Side-chain edits to a nanobody against a Methylococcales toxin

The helical site on this Methylococcales toxin places acidic side chains directly beside aliphatic and aromatic ones. A binder faces the problem of covering the nonpolar surface without depriving the neighboring carboxylates of water or polar partners. All structures and binding effects described here are computed predictions, not measurements.

Target sequence: MQIKKTVLADEDLVDIYLYGSQNFGQSQAERYFAEINQAFSFLAVNPWVANERPEFVPPARIHPHGKHLIVYTVEDDFLLIVRVLHQRMDIKQHI

Starting nanobody: DVQLVESGGGLVQPGGSLRLSCAASESIEGISVLAWYRQGPGEQRELVAVIYQGGKAKYADSVKGRFTISRDNAKNMVYLLMSNLRPEDTAVYYCNRFLGSPWGQGTQVTVSS

Structure prediction before any mutation:
Amino acid sequence: MQIKKTVLADEDLVDIYLYGSQNFGQSQAERYFAEINQAFSFLAVNPWVANERPEFVPPARIHPHGKHLIVYTVEDDFLLIVRVLHQRMDIKQHI
Amino acid sequence: DVQLVESGGGLVQPGGSLRLSCAASESIEGISVLAWYRQGPGEQRELVAVIYQGGKAKYADSVKGRFTISRDNAKNMVYLLMSNLRPEDTAVYYCNRFLGSPWGQGTQVTVSS
């Protein structure tokens, strides 16, 4: 299954990279990003591992990784990464 | 795949300015995030600046206020305007999509008196 990302998901990823690089160093930021990409690949193979959350409009699935929540939907031919939010953020305010 | 070719590097004195250019082989209009990276001697490649499709930009703390990234979708160009250059800005500078591959040859910037 192909992976696509929203514009906001791309912005989230840039923010995570910059924060990690500035606060934990370049090597740690690169390692964390490699882990996030692996999580995306895992979801592309196992898209149904998380249930749809009906409290969102449109409904979305949430997969935790590290300190972040991967918010995604399963489309006809691709996995859409909607957001990558810090675990302490109010998901409803950011979807 | 989009090919991105960097140019505009050179030798410059501390406090000087330089503009780097990045020419794309295809339209960049649909590319969500374009970036400049740099790699100093013996260091890992680091993100310097990004520019989003809508023109919004973000910068590493080390270059905020001194560097400006821009994109010209009509010309398929990405630029990095560097001001108030310091010796620690000496690096090979690379243009790419954020998290993209492959990498180009880069363009060398050397800041020295």

Numbering is sequential along each chain and follows no antibody scheme. In the starting model, binder Phe98 in CDR3 lies against target Leu13, Val14, Tyr17 and Phe33, while framework Leu47 covers target Tyr17 and Leu18. CDR1 meets target Asp10, and CDR2 lysines pair with target Glu11 and Asp15. Each design is made from the running best, initially this nanobody, and its edits carry forward only if predicted binding improves.

For the F98K/L99I variant, binding is predicted to be far worse. The nanobody can no longer be placed reliably on the target. Lysine puts a charge where a phenyl ring covered nonpolar surface, a plausible cause, although the edit to binder Leu99, which touched target Phe33, may contribute.

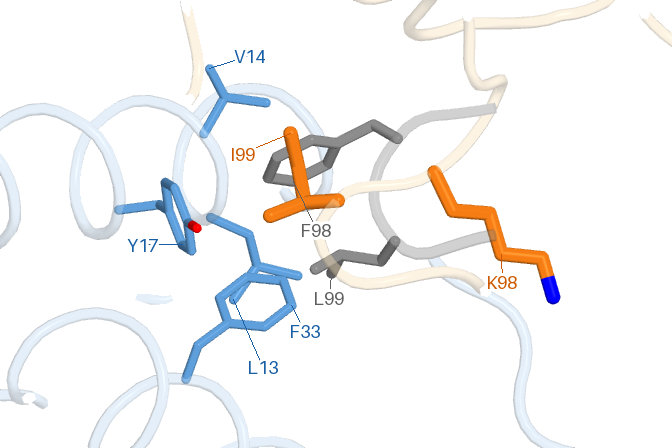
F98K/L99I beside target Leu13, Val14, Tyr17 and Phe33, with old side chains gray, new ones orange and target residues blue. These views use one predicted model apiece and draw its polar contacts as dashes; the text goes by what most predictions agree on, which may be fewer bonds.

For predicted binding, S32N/Y59L is essentially inconsequential. Binder Asn32 hydrogen bonds to target Asp10 as serine did, and binder position 59 gives up only a glancing contact with target Leu18. The starting nanobody remains the running best.

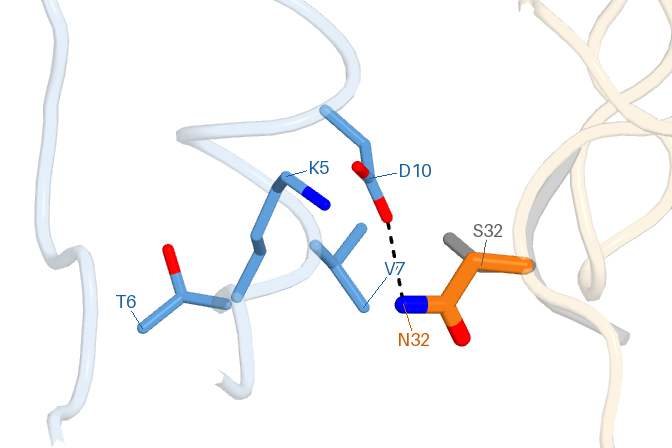
S32N with target Lys5, Thr6, Val7 and Asp10.

Following V33I/Y52F, the nanobody is expected to bind more tightly, and this design becomes the running best. Binder Ile33, one carbon larger than valine, reaches target Val14 as well as Asp10. Binder Phe52, lacking the tyrosine hydroxyl, keeps target Glu11 and Val14 and adds Asp10. The CDR2 lysines also make further contact, while binder Ser32 loses its hydrogen bond. A closer fit around target Val14 may explain the gain, but neither edit is tested alone.

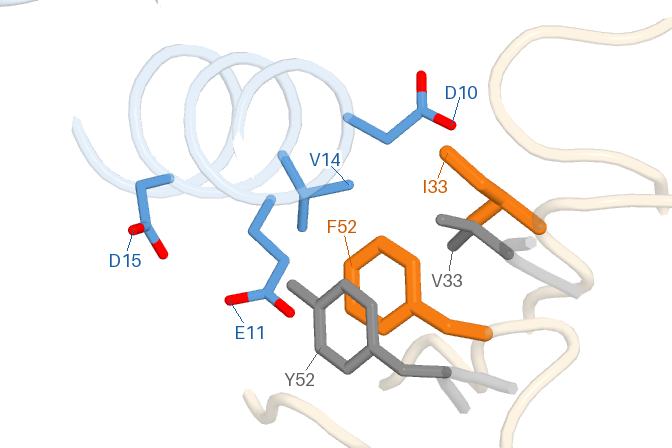
V33I/Y52F with target Asp10, Glu11, Val14 and Asp15.

The I33W/F98W variant shows much poorer predicted binding. No dependable arrangement of the complex emerges. Binder Ile33 and Phe98 both bordered target Val14, and two bulky indoles may be more than that space accepts.

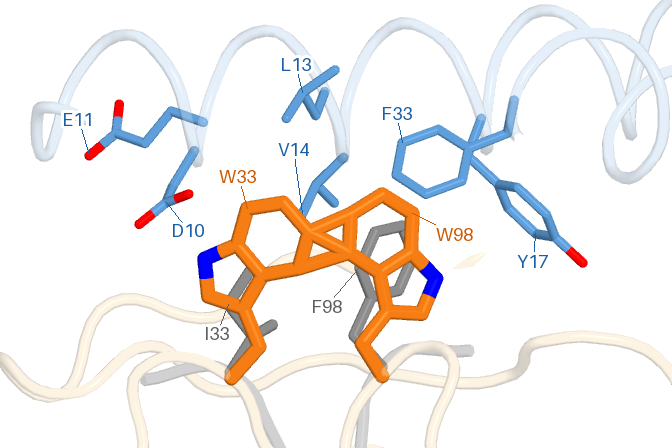
I33W/F98W near target Asp10, Glu11, Leu13, Val14, Tyr17 and Phe33.

With V50F/F52N in place, computed binding falls sharply. Both original binder residues rested against target Val14, and the variant's position is uncertain. A ring at binder position 50 may crowd that valine, while the small, polar asparagine probably cannot replace the cover given by binder Phe52.

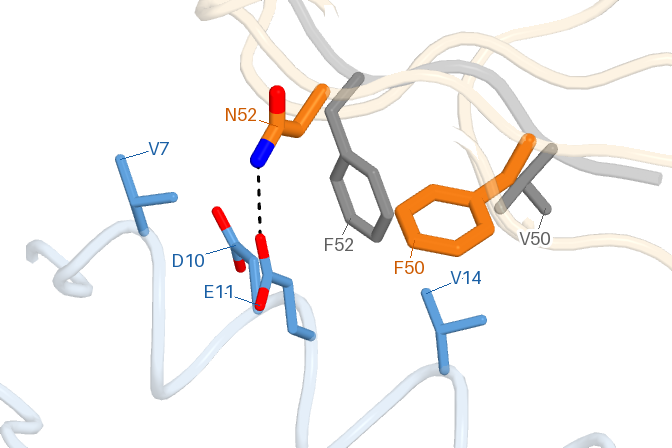
V50F/F52N with target Val7, Asp10, Glu11 and Val14.

For the S32P/I33V/Q53S variant, the modelled interface binds about as well as that of the running best, which stays unchanged. Binder Pro32 grazes target Asp10 as serine did, and binder position 53 still has no steady partner. Binder Val33 loses target Val14, and binder Lys58 loses target Glu11, suggesting that these particular contacts are dispensable here.

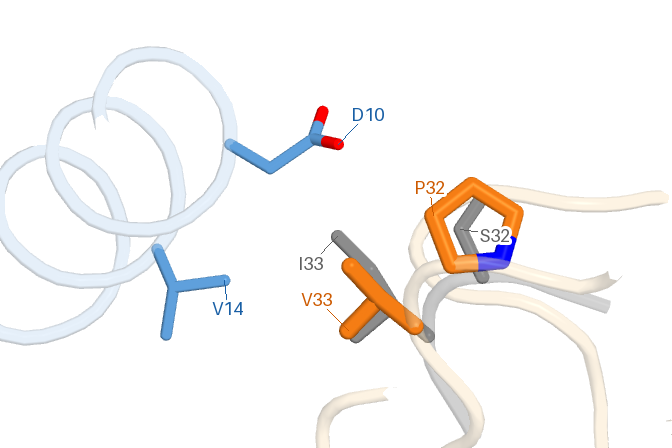
S32P and I33V beside target Asp10 and Val14.

For binding to the target, K58S/Y59S is predicted to be harmful. Binder Lys58 stretched along target Glu11 and Val14 and formed a salt bridge with Asp15, whereas serine only brushes target Asp15 and Leu18. Binder position 59 stays marginal. Losing the long cationic side chain is the likelier cause, and a restored hydrogen bond from binder Ser32 to target Asp10 does not compensate.

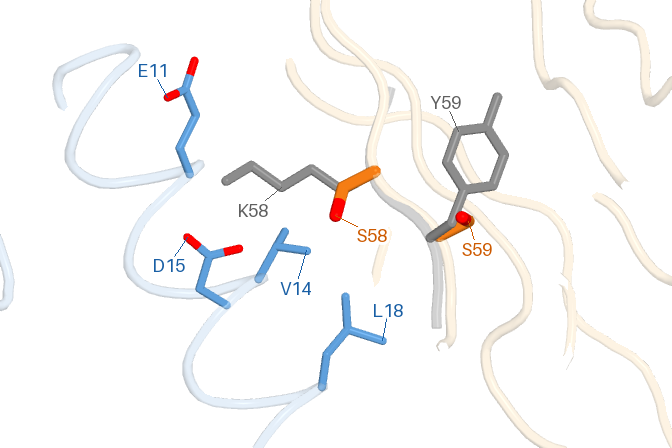
K58S/Y59S with target Glu11, Val14, Asp15 and Leu18.

Following S32Y/F98G, the nanobody is expected to bind far less tightly. Its placement becomes unreliable, so new contacts cannot be assigned. Glycine removes the ring that spanned target Val14, Tyr17 and Phe33 and may loosen CDR3, though the large tyrosine introduced near target Asp10 could also interfere.

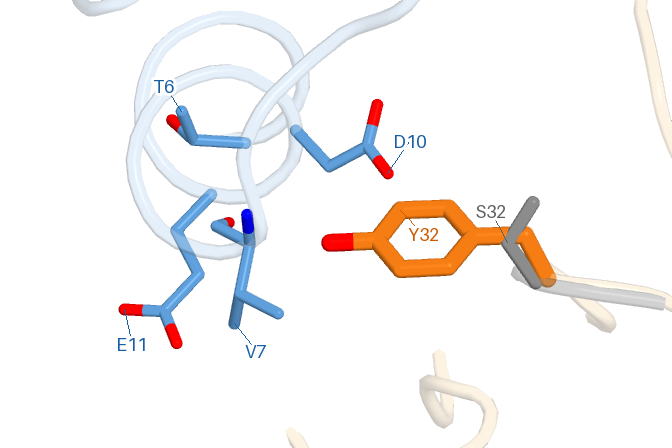
S32Y, laid onto the earlier design's pose, with target Thr6, Val7, Asp10 and Glu11.

The K58R/F98R/L99Y variant shows poorer computed binding. Binder Arg58 forms salt bridges with both target Glu11 and Asp15, but binder Arg98 and Tyr99 retain only target Phe33. Both lose target Tyr17, and binder positions 98 and 33 lose target Val14. The uncovered nonpolar surface probably outweighs any benefit of the added ion pair.

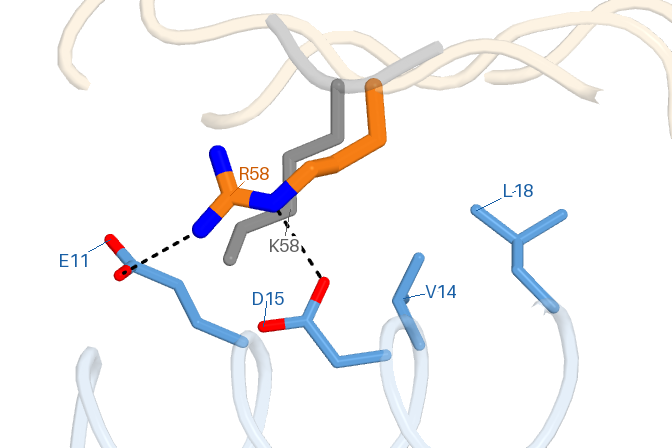
K58R beside target Glu11, Val14, Asp15 and Leu18.

With F52R/K56R in place, predicted binding drops steeply. Binder Arg52 pairs with target Glu11 but gives up the ring's contacts with target Asp10 and Val14. Binder Arg56 disengages from that glutamate, so the salt bridge merely changes hands, and binder Lys58 also leaves target Val14. Even beside acidic residues, added charge appears a poor substitute for nonpolar contact.

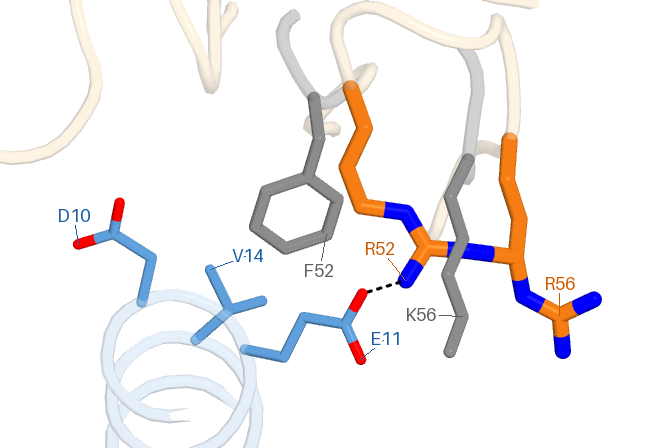
F52R/K56R with target Asp10, Glu11 and Val14.

For the I33L/F98Y variant, the interface is predicted to bind far worse. Although both edits are conservative, the model finds no trustworthy bound position, leaving no contacts to explain the loss. A hydroxyl may be costly to bury at binder position 98, or leucine's different branching may fit poorly against target Asp10 and Val14.

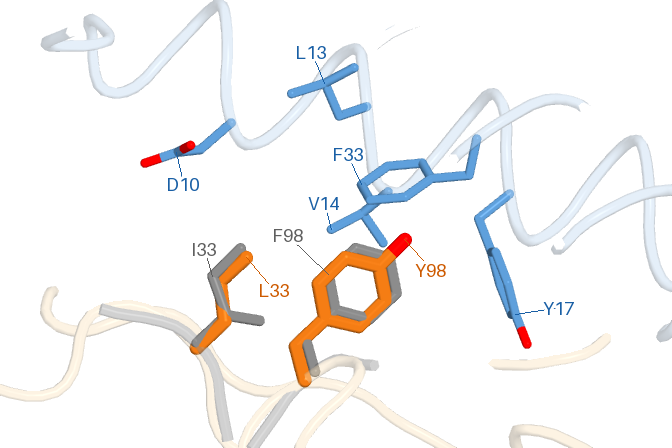
I33L/F98Y near target Asp10, Leu13, Val14, Tyr17 and Phe33.

For modelled binding, I33V/L99R makes little difference and is not carried forward. Binder Arg99 keeps contact with target Tyr17 and Phe33 and adds a salt bridge to target Glu30. Meanwhile binder Val33 loses target Val14, and binder Lys58 withdraws from target Glu11 and Val14. Gains and losses may cancel, or each may be small.

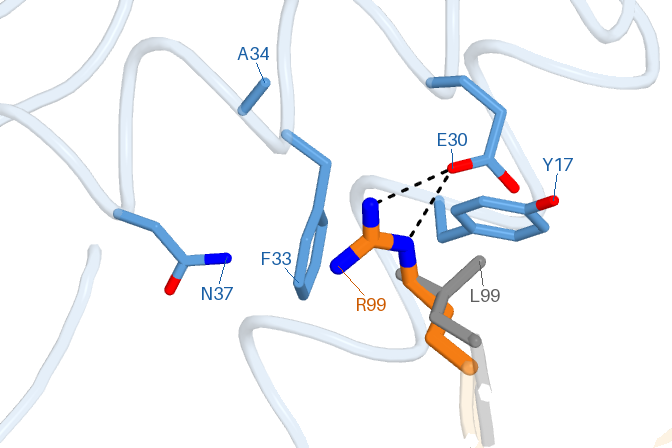
L99R with target Tyr17, Glu30, Phe33, Ala34 and Asn37.

Following I33M/V50F/L99I, the nanobody is expected to bind much more weakly. The geometry of the complex is again uncertain. Both designs containing V50F fare badly, consistent with crowding at target Val14, but so do both containing L99I, and methionine at binder position 33 is not tested separately.

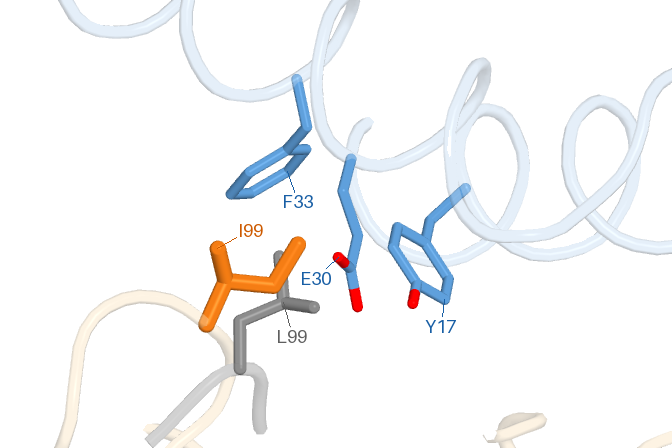
L99I beside target Tyr17, Glu30 and Phe33.

The K56S/K58R/L99M variant shows better predicted binding and becomes the running best. Binder Ser56 hydrogen bonds to target Glu11 in place of the lysine salt bridge, while binder Arg58 bridges target Glu11 and Asp15 and still lies along Val14. Flexible binder Met99 preserves contact with target Tyr17 and Phe33. In the framework, Asp61 gains a hydrogen bond to target Gln22 and Gln44 loses one to target Ser27. The broad guanidinium group seems well suited to the paired acids, this time with binder Phe98 intact, though the gain belongs to the three edits together.

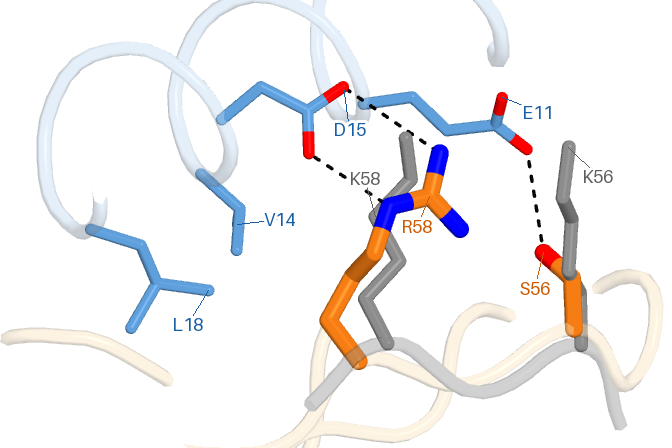
K56S and K58R with target Glu11, Val14, Asp15 and Leu18.

With F52K/S56N in place, computed binding falls greatly. Binder Lys52 touches only target Glu11, binder Asn56 fails to keep the hydrogen bond to it, and binder Arg58 loses target Val14. As with arginine at binder position 52, reduced cover of that valine is a likely cost.

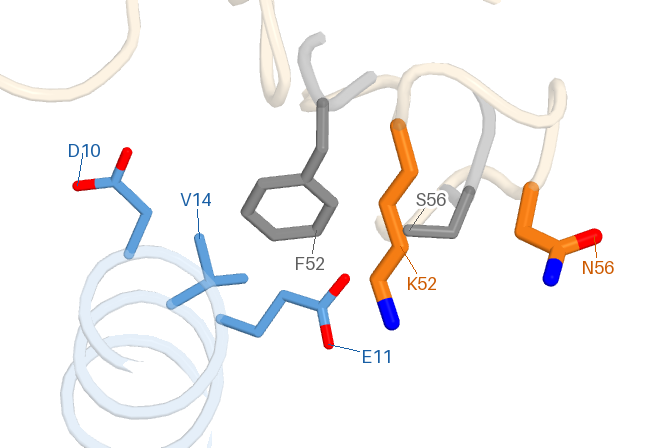
F52K/S56N near target Asp10, Glu11 and Val14.

For the S32P/Q53R variant, the interface is predicted to bind better, and both edits are kept. Binder Pro32 only skims target Asp10, to which serine hydrogen bonds in the running best, and binder Arg53 gains a faint contact with target Val7. These contacts do not explain the improvement. Proline may stiffen CDR1 and arginine may complement the acidic surface, but S32P also appeared in a design with no clear gain.

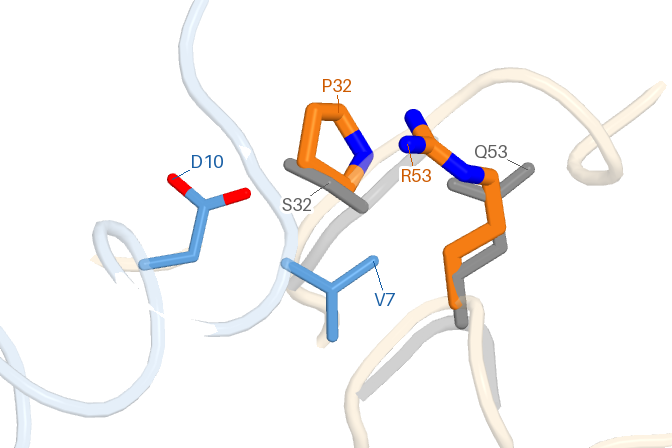
S32P/Q53R with target Val7 and Asp10.

This last design is the best overall and is predicted to bind far better than the starting nanobody, with a confidently modelled interface. It carries S32P/V33I/Y52F/Q53R/K56S/K58R/L99M.

Final sequence: DVQLVESGGGLVQPGGSLRLSCAASESIEGIPILAWYRQGPGEQRELVAVIFRGGSARYADSVKGRFTISRDNAKNMVYLLMSNLRPEDTAVYYCNRFMGSPWGQGTQVTVSS

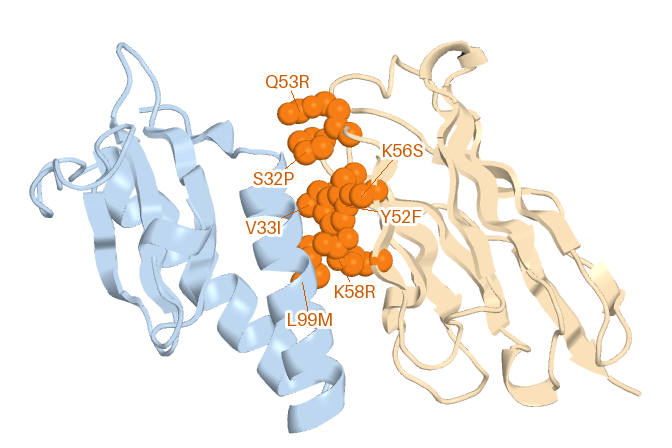
The whole final complex, with the target pale blue, the binder pale orange and side chains that differ from the start as orange spheres.

The predictions favor closely fitted nonpolar cover of target Val14, Tyr17 and Phe33. On the binder, this means phenylalanine at 52 and 98, valine at 50, and isoleucine or valine at 33. Binder position 99 accommodates leucine, methionine or arginine against the target's aromatic rings. Target Glu11 and Asp15 are best served by a long cation at binder position 58, with arginine there and a hydrogen-bonding serine at 56 in the favored combination. Framework Arg45, Leu47 and Asp61 extend the interface but are never varied, while binder Pro32 and Arg53 are favored together at its edge.

The predictions disfavor designs that replace binder Phe98, even with another aromatic, put polar or charged residues in place of Phe52, enlarge Val50, or shorten position 58 to serine. Designs with leucine, methionine or tryptophan at binder position 33, or isoleucine or tyrosine at 99, also fare poorly. Because these edits come in combinations, each warning is an inference, but together they suggest adding salt bridges only where the nonpolar contacts survive.